Biochemist: Which surface does this 93-residue minibinder cover on its target, an AlpA family transcriptional regulator from Rhizobiaceae?

The target: MSPANDNYALISLKDTCALTSMSKTMIHRLRLDGSFPTAIELGKRRIAFPRREVIAWIQTKIAARAAA

The starting binder: SLRKALRRALKNLSPNQAYDLVDATNERDEKAGDKLFNVATAVIEGDDGEEPYDPDVPSYEITEDDIRQIAKAMPPALRGTKAARLIFRLAQQ

Predicted complex (target, then binder):
């Protein structure tokens, strides 16, 4: 198992909520707007998000704070 | 079933309205709110399945008490909707 693949890891909706400090509904509202990383369908009614993309999304929010 | 009736009611809401109802329900009763989240998300994504979207939810069954909590949580902005009328009717059963 190579740790070099952590950037390509998929994280669950639960872990995404924990990482972003957002609720499930907040994340789904962003998905409706197209303002959140595209979910990966792992199977029937199972979604995940690429960890790298969620972190990048967080970085955009941090950058936007500075532009205020 | 109450789940099917709830799904039918929620089809009368926009996705954001449905999530407004979820948020309001969670404020009153977290368990009812989590169940509503699963049903609402299934409706929004066009999924007819009976399995929940969140496998961590401890109960899949929609009970009469769940419906009553959803009805009690109904935001004023949604009370004029067909979804609200259907949910209130379900809560009276």
């Amino acid at each position: 198992m190579s740790p070099a693949n952590d950037n390509y890891a998929l994280i669950s909706l639960k872990d995404t909520c924990a990482l972003t400090s957002m609720s499930k509904t907040m994340i789904h509202r962003l998905r409706l707007d197209g303002s959140f990383p595209t979910a990966i369908e792992l199977g029937k009614r199972r979604i995940a998000f690429p960890r790298r993309e969620v972190i990048a999304w967080i970085q955009t929010k941090i950058a936007a704070r500075a532009a205020a | 079933s109450l789940r099917k009736a709830l799904r039918r009611a929620l089809k009368n809401l926009s996705p954001n309205q449905a999530y407004d109802l979820v948020d309001a329900t969670n404020e009153r009763d977290e368990k009812a709110g989590d169940k509503l989240f699963n049903v609402a998300t299934a409706v929004i994504e066009g999924d007819d399945g009976e399995e929940p979207y969140d496998p961590d939810v401890p109960s899949y069954e929609i009970t009469e008490d769940d419906i009553r909590q959803i009805a009690k949580a109904m935001p004023p902005a949604l009370r004029g909707t067909k979804a609200a009328r259907l949910i209130f009717r379900l809560a009276q059963q």

Structural biologist: It covers a basic patch, including the target's helical Lys24, Thr25, His28, Arg29, Arg31 and Leu32 and its loop residue Arg45, using helix 2, helix 3 and the following loop. Every structure and outcome here is computed rather than measured. Residues are the binder's unless assigned to the target, and each variant is built on and compared with the incumbent, the best design so far.

Biochemist: What comes of Asp23 to Tyr, Gly49 to Asp, Tyr53 to Trp and Asp54 to Trp?

Structural biologist: Asp23 contacts the target's Thr25 and Arg29, Asp54 pairs with its Lys24, and Tyr53 rests on its Arg45, which Gly49 grazes. The variant is predicted to weaken binding greatly, and no reliable pose emerges. Losing acidic partners for a basic surface may contribute.

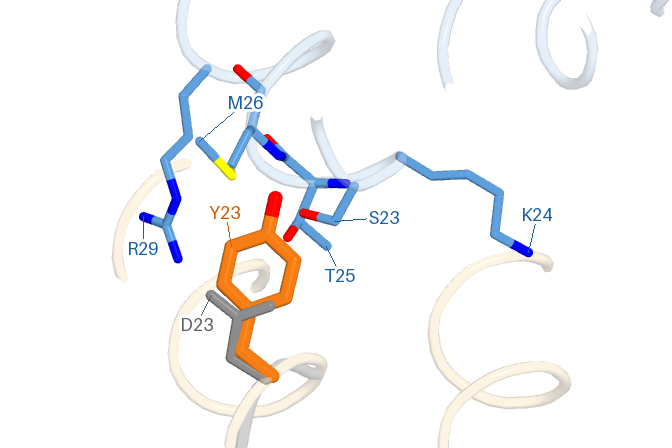
Asp23 to Tyr near the target's Thr25 and Arg29, with the old side chain gray, the new one orange and target residues blue. Here and below, any dashes link polar atoms that lie close in one sampled model; the description keeps to bonds found in a majority of the models.

Biochemist: And Asp23 to Gly alone?

Structural biologist: The aspartate hydrogen-bonds to the target's Thr25 and forms a salt bridge with its Arg29. Removing it is expected to reduce affinity sharply. The binder's placement becomes uncertain; glycine cannot supply those side-chain interactions and may also loosen helix 2.

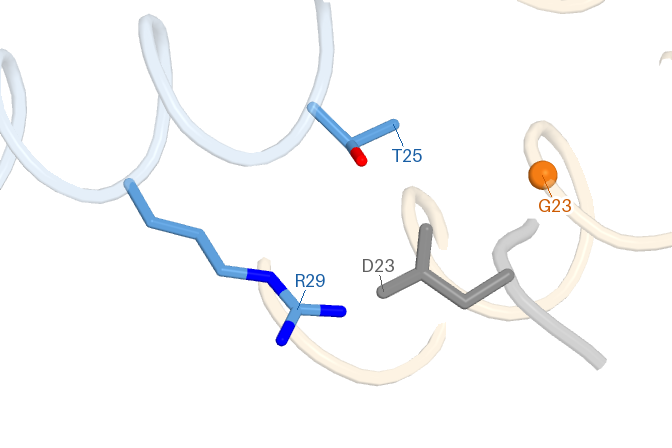
Asp23 to Gly beside the target's Thr25 and Arg29.

Biochemist: What about Asp20 to Tyr, Glu45 to Tyr, Gly49 to Glu and Asp56 to Glu?

Structural biologist: Asp20 and Glu45 pair with the target's Arg29 and Arg31, while Gly49 and Asp56 brush its Arg45 and Lys14, respectively. This set is predicted to destabilize the complex severely. There is no dependable pose, but neutral tyrosines cannot replace salt bridges.

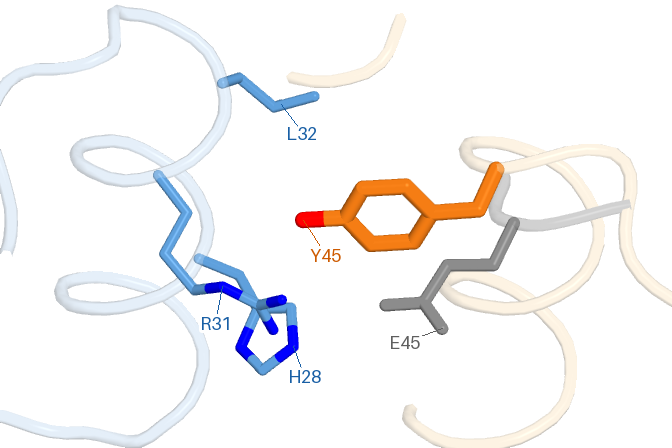
Glu45 to Tyr with the target's His28, Arg31 and Leu32.

Biochemist: How does Phe37 to His fare?

Structural biologist: Phe37, on helix 3, nestles among the target's Leu13, Lys24, Thr25 and His28. Histidine is predicted to impair binding greatly, leaving the arrangement unresolved. A smaller, more polar ring probably suits that pocket poorly.

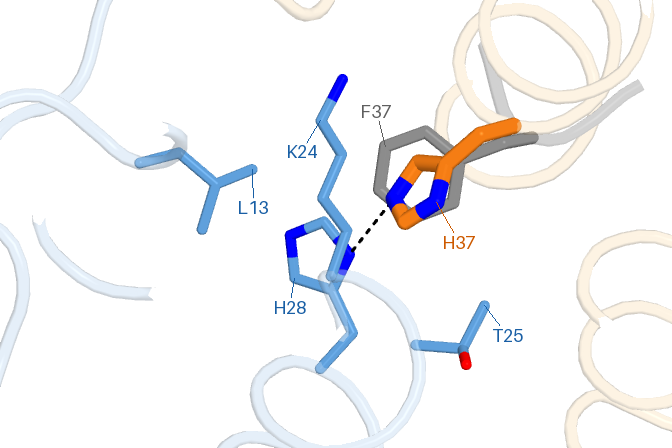
Phe37 to His among the target's Leu13, Lys24, Thr25 and His28.

Biochemist: Consider Asp20 to Trp, Asp23 to Gln, Thr41 to Arg and Asp54 to Arg.

Structural biologist: Asp20 and Asp23 pair with the target's Arg29, Asp54 with its Lys24, and Thr41 skims its His28. The mutations are expected to reduce affinity steeply. No trustworthy pose results, plausibly because they remove acids and bring positive charge to a positive surface.

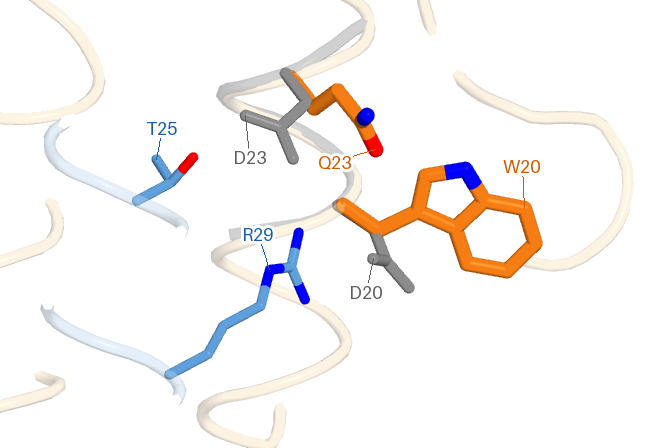
Asp23 to Gln and Asp20 to Trp near the target's Thr25 and Arg29.

Biochemist: What of Pro15 to Ile, Pro55 to Lys and Asp56 to Lys?

Structural biologist: Pro15 lies against the target's Leu32; Pro55 and Asp56 lightly touch its Arg46 and Lys14. The variant is predicted to weaken binding. Its geometry is uncertain, though the new lysines could be repelled by those basic neighbours.

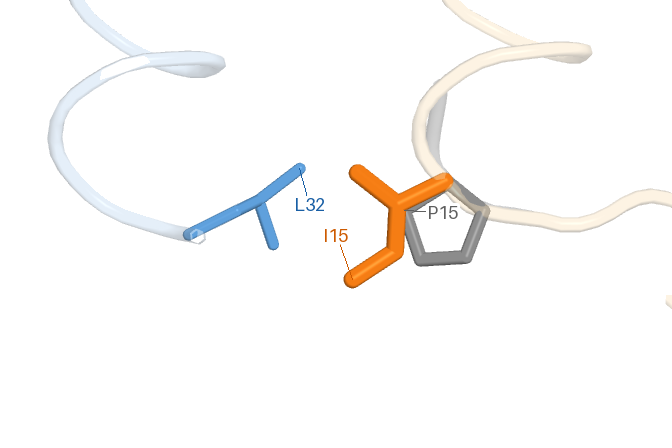
Pro15 to Ile beside the target's Leu32.

Biochemist: And Asp47 to Trp?

Structural biologist: Asp47, in the loop, lies against the target's Arg45 and forms a salt bridge with it. The mutation is predicted to strengthen binding, so this becomes the incumbent. Trp47 covers the target's Arg45 and Ile47, and Tyr19 gains a hydrogen bond to its His28. The broad ring probably buries enough surface to offset the losses, which include Asp54's salt bridge to the target's Lys24.

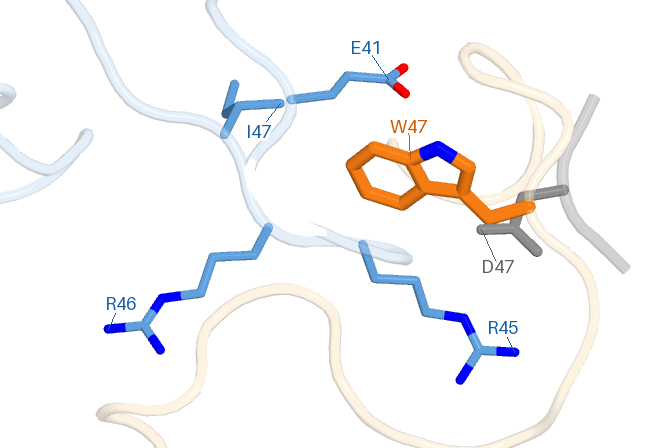
Asp47 to Trp with the target's Glu41, Arg45, Arg46 and Ile47.

Biochemist: What follows from Pro15 to Ile, Thr41 to Val, Gly49 to Met and Glu51 to Gln?

Structural biologist: Pro15 meets the target's Leu32, Thr41 and Glu51 graze its His28 and Arg45, and Gly49 has no steady partner. Together they are predicted to destabilize the complex greatly. Ile15, Val41 and Met49 settle against the target's Leu32, His28 and Arg45, but Tyr19 and Asp23 lose bonds to its Arg29. Added packing apparently cannot repay disturbing helix 2.

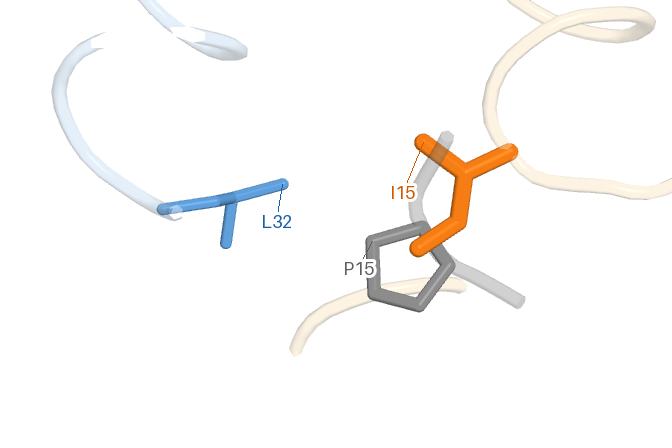
Pro15 to Ile near the target's Leu32.

Biochemist: How about Asn16 to Tyr, Asp20 to Glu and Phe37 to Trp?

Structural biologist: Asn16 and Asp20 both engage the target's Arg29, and Phe37 fills the pocket beside its Leu13. The variant is expected to reduce affinity drastically. Without a credible pose, crowding by the larger side chains is only a guess.

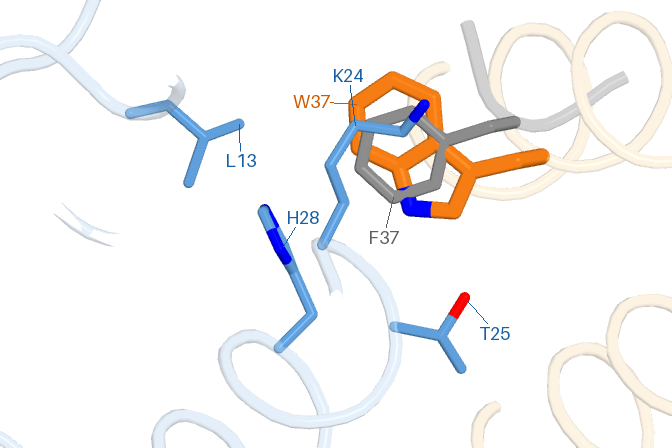
Phe37 to Trp among the target's Leu13, Lys24, Thr25 and His28.

Biochemist: Take Asn16 to Ala, Asp48 to Leu, Glu50 to Lys and Tyr53 to Phe.

Structural biologist: Asn16 has a backbone hydrogen bond with the target's Arg29; the others just brush its Arg45. This combination is predicted to impair binding. Phe53 leans on the target's Arg45, but Ala16 lacks the hydrogen bond and Trp47 leaves the target's Ile47. Either loss could matter.

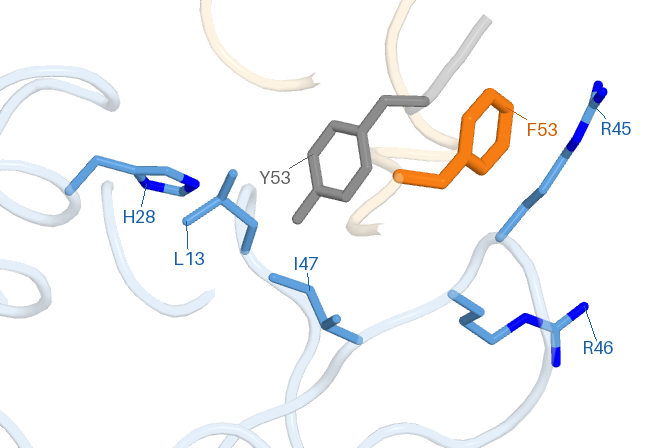
Tyr53 to Phe with the target's Leu13, Arg45, Arg46 and Ile47.

Biochemist: What does Asp20 to Leu do alone?

Structural biologist: Asp20 forms a salt bridge with the target's Arg29. Leucine is predicted to weaken binding. It scarcely reaches that arginine, and Asn16's backbone hydrogen bond goes too, suggesting that the aspartate holds the arginine in place for its neighbours.

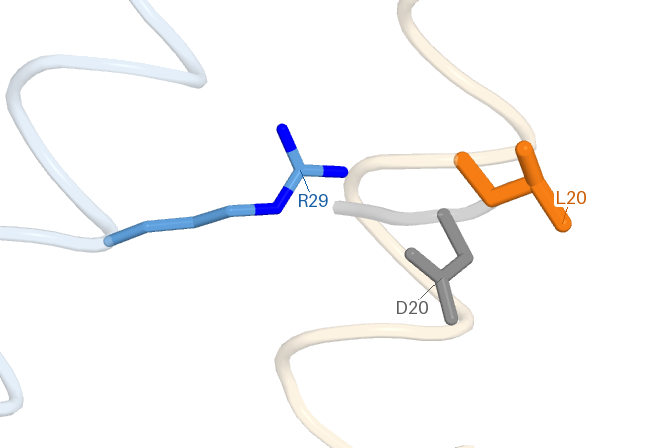
Asp20 to Leu beside the target's Arg29.

Biochemist: And Gly49 to Asp, Glu50 to Trp and Pro58 to Glu?

Structural biologist: Of these loop residues, only Glu50 makes even a glancing contact, with the target's Arg45. The variant is expected to enhance affinity, and all three mutations join the incumbent. Trp50 rests on the target's Ile47, Asp49 grazes its Arg45, Glu51 pairs with its Arg46, and Asn26 hydrogen-bonds to its Lys24. Hydrophobic burial and extra negative charge may both help.

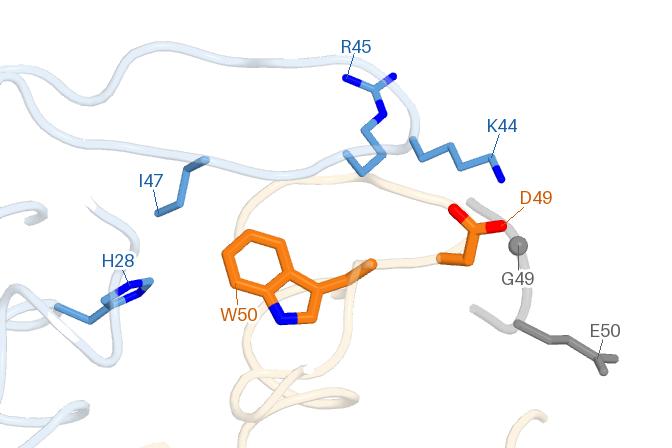
Glu50 to Trp and Gly49 to Asp near the target's Lys44, Arg45 and Ile47.

Biochemist: What about Glu30 to Pro, Asp48 to Glu, Glu51 to Gly and Ser59 to Asn?

Structural biologist: Only Glu51 has a steady partner, through its salt bridge to the target's Arg46. The set is predicted to stabilize the complex and is carried forward. Gly51 and Tyr53 make backbone hydrogen bonds with the target's Arg45, and Pro52 replaces Trp50 against its Ile47, although Asn26's bond disappears. Glycine's flexibility may let the loop reseat, but no mutation is isolated here.

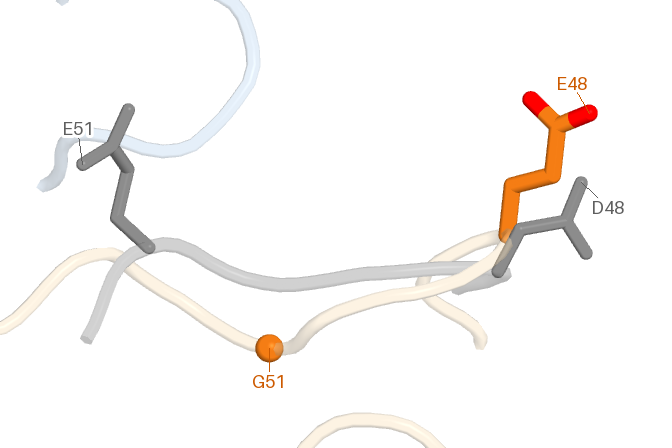
Glu51 to Gly and Asp48 to Glu, with no target residue close enough to be drawn.

Biochemist: Consider Asn16 to Gln, Asp20 to Glu, Trp47 to Thr and Asp56 to Glu.

Structural biologist: Asn16 and Asp20 hold the target's Arg29, Trp47 covers its Arg45 and Ile47, and Asp56 now pairs with its Lys14. These mutations are predicted to impair binding severely. Glu56 keeps the pairing, but Gln16 and Glu20 hardly touch the target's Arg29, and Thr47 has no lasting contact. Both side-chain length and the missing ring may matter.

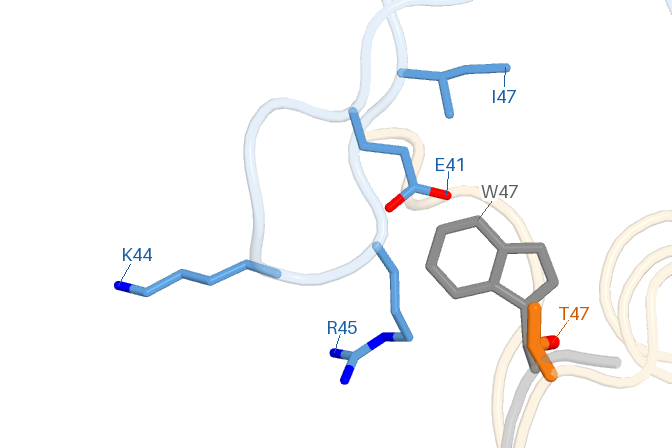
Trp47 to Thr with the target's Glu41, Lys44, Arg45 and Ile47.

Biochemist: How does Phe37 to Trp fare by itself?

Structural biologist: Phe37 still sits among the target's Leu13, Lys24, Thr25 and His28. Tryptophan is expected to reduce affinity greatly. It touches the same residues, but Val22's packing and Asp23's hydrogen bond to the target's Thr25 vanish, as does Tyr19's bond to its His28. The larger ring probably wedges helix 2 away.

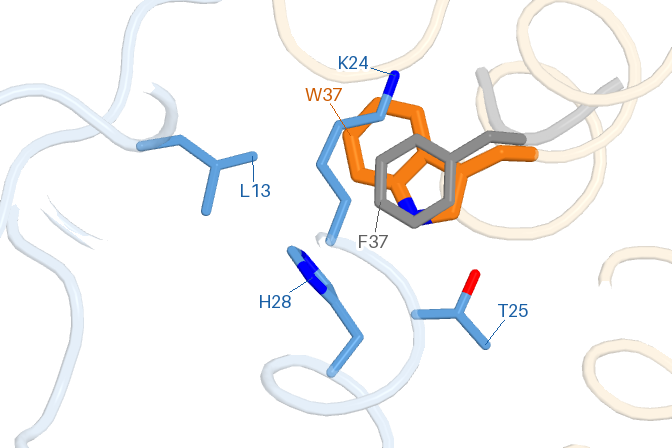
Phe37 to Trp with the target's Leu13, Lys24, Thr25 and His28.

Biochemist: And Tyr19 to Asp, Asp23 to Glu and Trp50 to Leu?

Structural biologist: Tyr19 spans the target's Thr25, His28, Arg29 and Leu32, Asp23 links its Thr25 and Arg29, and Trp50 lies on its Arg45. The variant is predicted to weaken binding sharply. Asp19 gains a salt bridge to the target's Arg29, Glu23 lacks one, and Leu50 keeps its contact. Neither Asp19 nor Pro15 covers the target's Leu32, so charge seems a poor substitute for the ring.

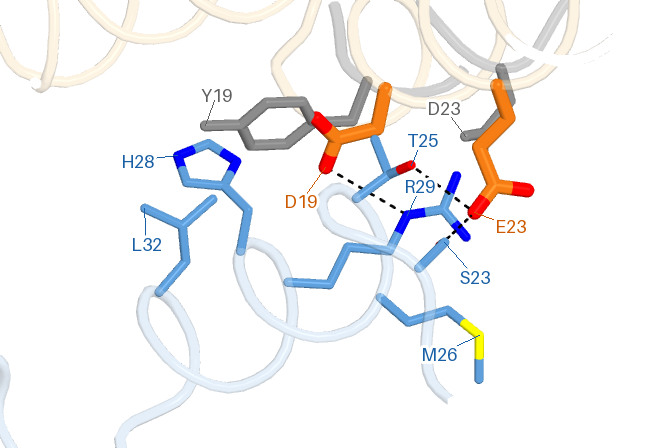
Tyr19 to Asp and Asp23 to Glu near the target's Thr25, His28, Arg29 and Leu32.

Biochemist: What comes of Pro52 to Ser?

Structural biologist: Pro52 sits against the target's Ile47. Serine is predicted to destabilize the complex greatly. That contact goes, and Trp47, Gly51 and Tyr53 lose interactions with the target's Arg45, though Trp47 gains a hydrogen bond to its Glu41. Proline's rigidity likely organizes the loop.

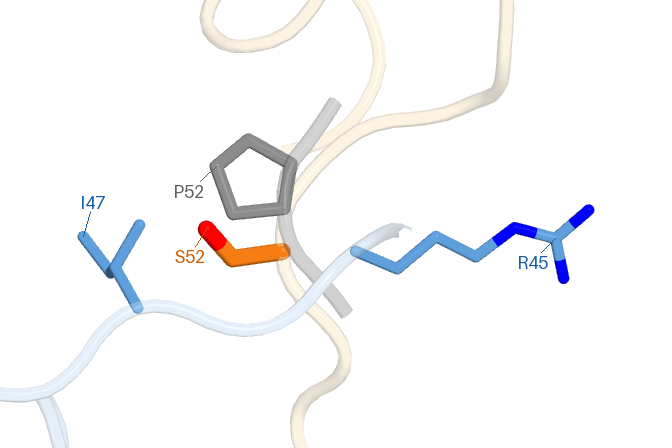
Pro52 to Ser beside the target's Arg45 and Ile47.

Biochemist: How about Glu45 to Lys, Trp50 to Phe and Asp56 to Glu?

Structural biologist: Glu45 and Asp56 pair with the target's Arg31 and Lys14, and Trp50 touches its Arg45. The set is expected to reduce affinity steeply. No clear pose emerges; the charge reversal facing the target's Arg31 is a plausible cause.

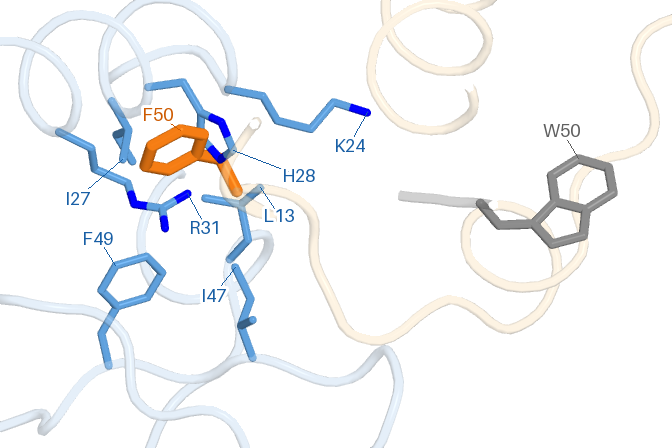
Trp50 to Phe with the target's His28, Arg31 and Ile47.

Biochemist: And Tyr19 to Thr, Asp20 to Glu, Thr41 to Ser and Tyr53 to Gln?

Structural biologist: Tyr19 lies along the target's helix, Asp20 pairs with its Arg29, Thr41 meets its His28, and Tyr53 contacts its Arg45 and Arg46. This variant is predicted to impair binding drastically. It cannot be placed reliably, perhaps because both helix and loop lose an aromatic ring.

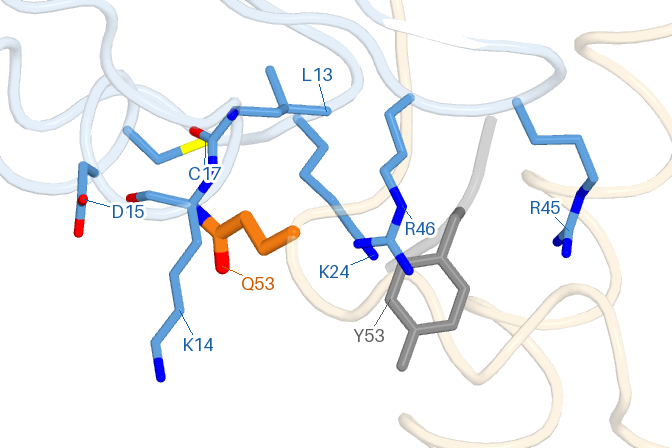
Tyr53 to Gln near the target's Leu13, Lys14, Arg45 and Arg46.

Biochemist: Which design is best overall?

Structural biologist: The incumbent carrying Glu30 to Pro, Asp47 to Trp, Asp48 to Glu, Gly49 to Asp, Glu50 to Trp, Glu51 to Gly, Pro58 to Glu and Ser59 to Asn. Together they are predicted to improve binding greatly over the start, with a confidently modelled interface.

Its sequence: SLRKALRRALKNLSPNQAYDLVDATNERDPKAGDKLFNVATAVIEGWEDWGPYDPDVENYEITEDDIRQIAKAMPPALRGTKAARLIFRLAQQ

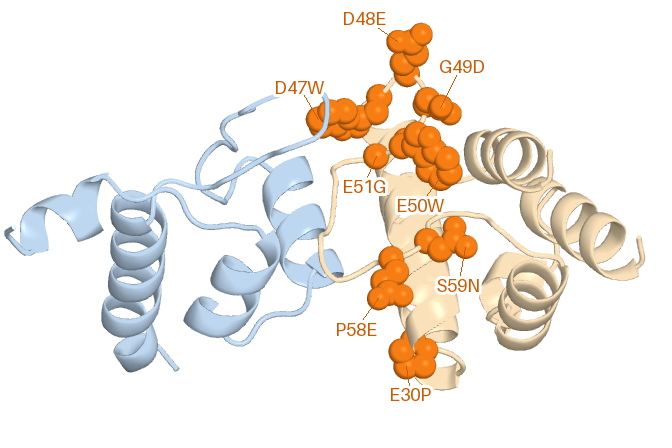
The whole final complex, with the target pale blue, the binder pale orange and side chains that differ from the start as orange spheres.

Biochemist: So what does this target want from a binder?

Structural biologist: The predictions favor an aromatic centre bordered by acids. Tyr19 lies along the target's helix, and Phe37 fills a pocket where both histidine and tryptophan are disfavored. Asp20 and Asp23 hold the target's Arg29, each supported by a single mutation. Asp34 and Asp54 pair with its Lys24, Glu45 with its Arg31 and Asp56 with its Lys14, though their separate contributions are unknown.

Against the target's Arg45 and Ile47, the predictions favor packing and backbone hydrogen bonds: a large ring at 47 and proline at 52, flanked by Gly51 and Tyr53. They argue against removing the acids around the target's Arg29, resizing Phe37 or gaining contacts at the expense of helix 2. Less certainly, since those mutations come in groups, they also discourage adding positive charge and lengthening Asp20 or Asp23 to glutamate.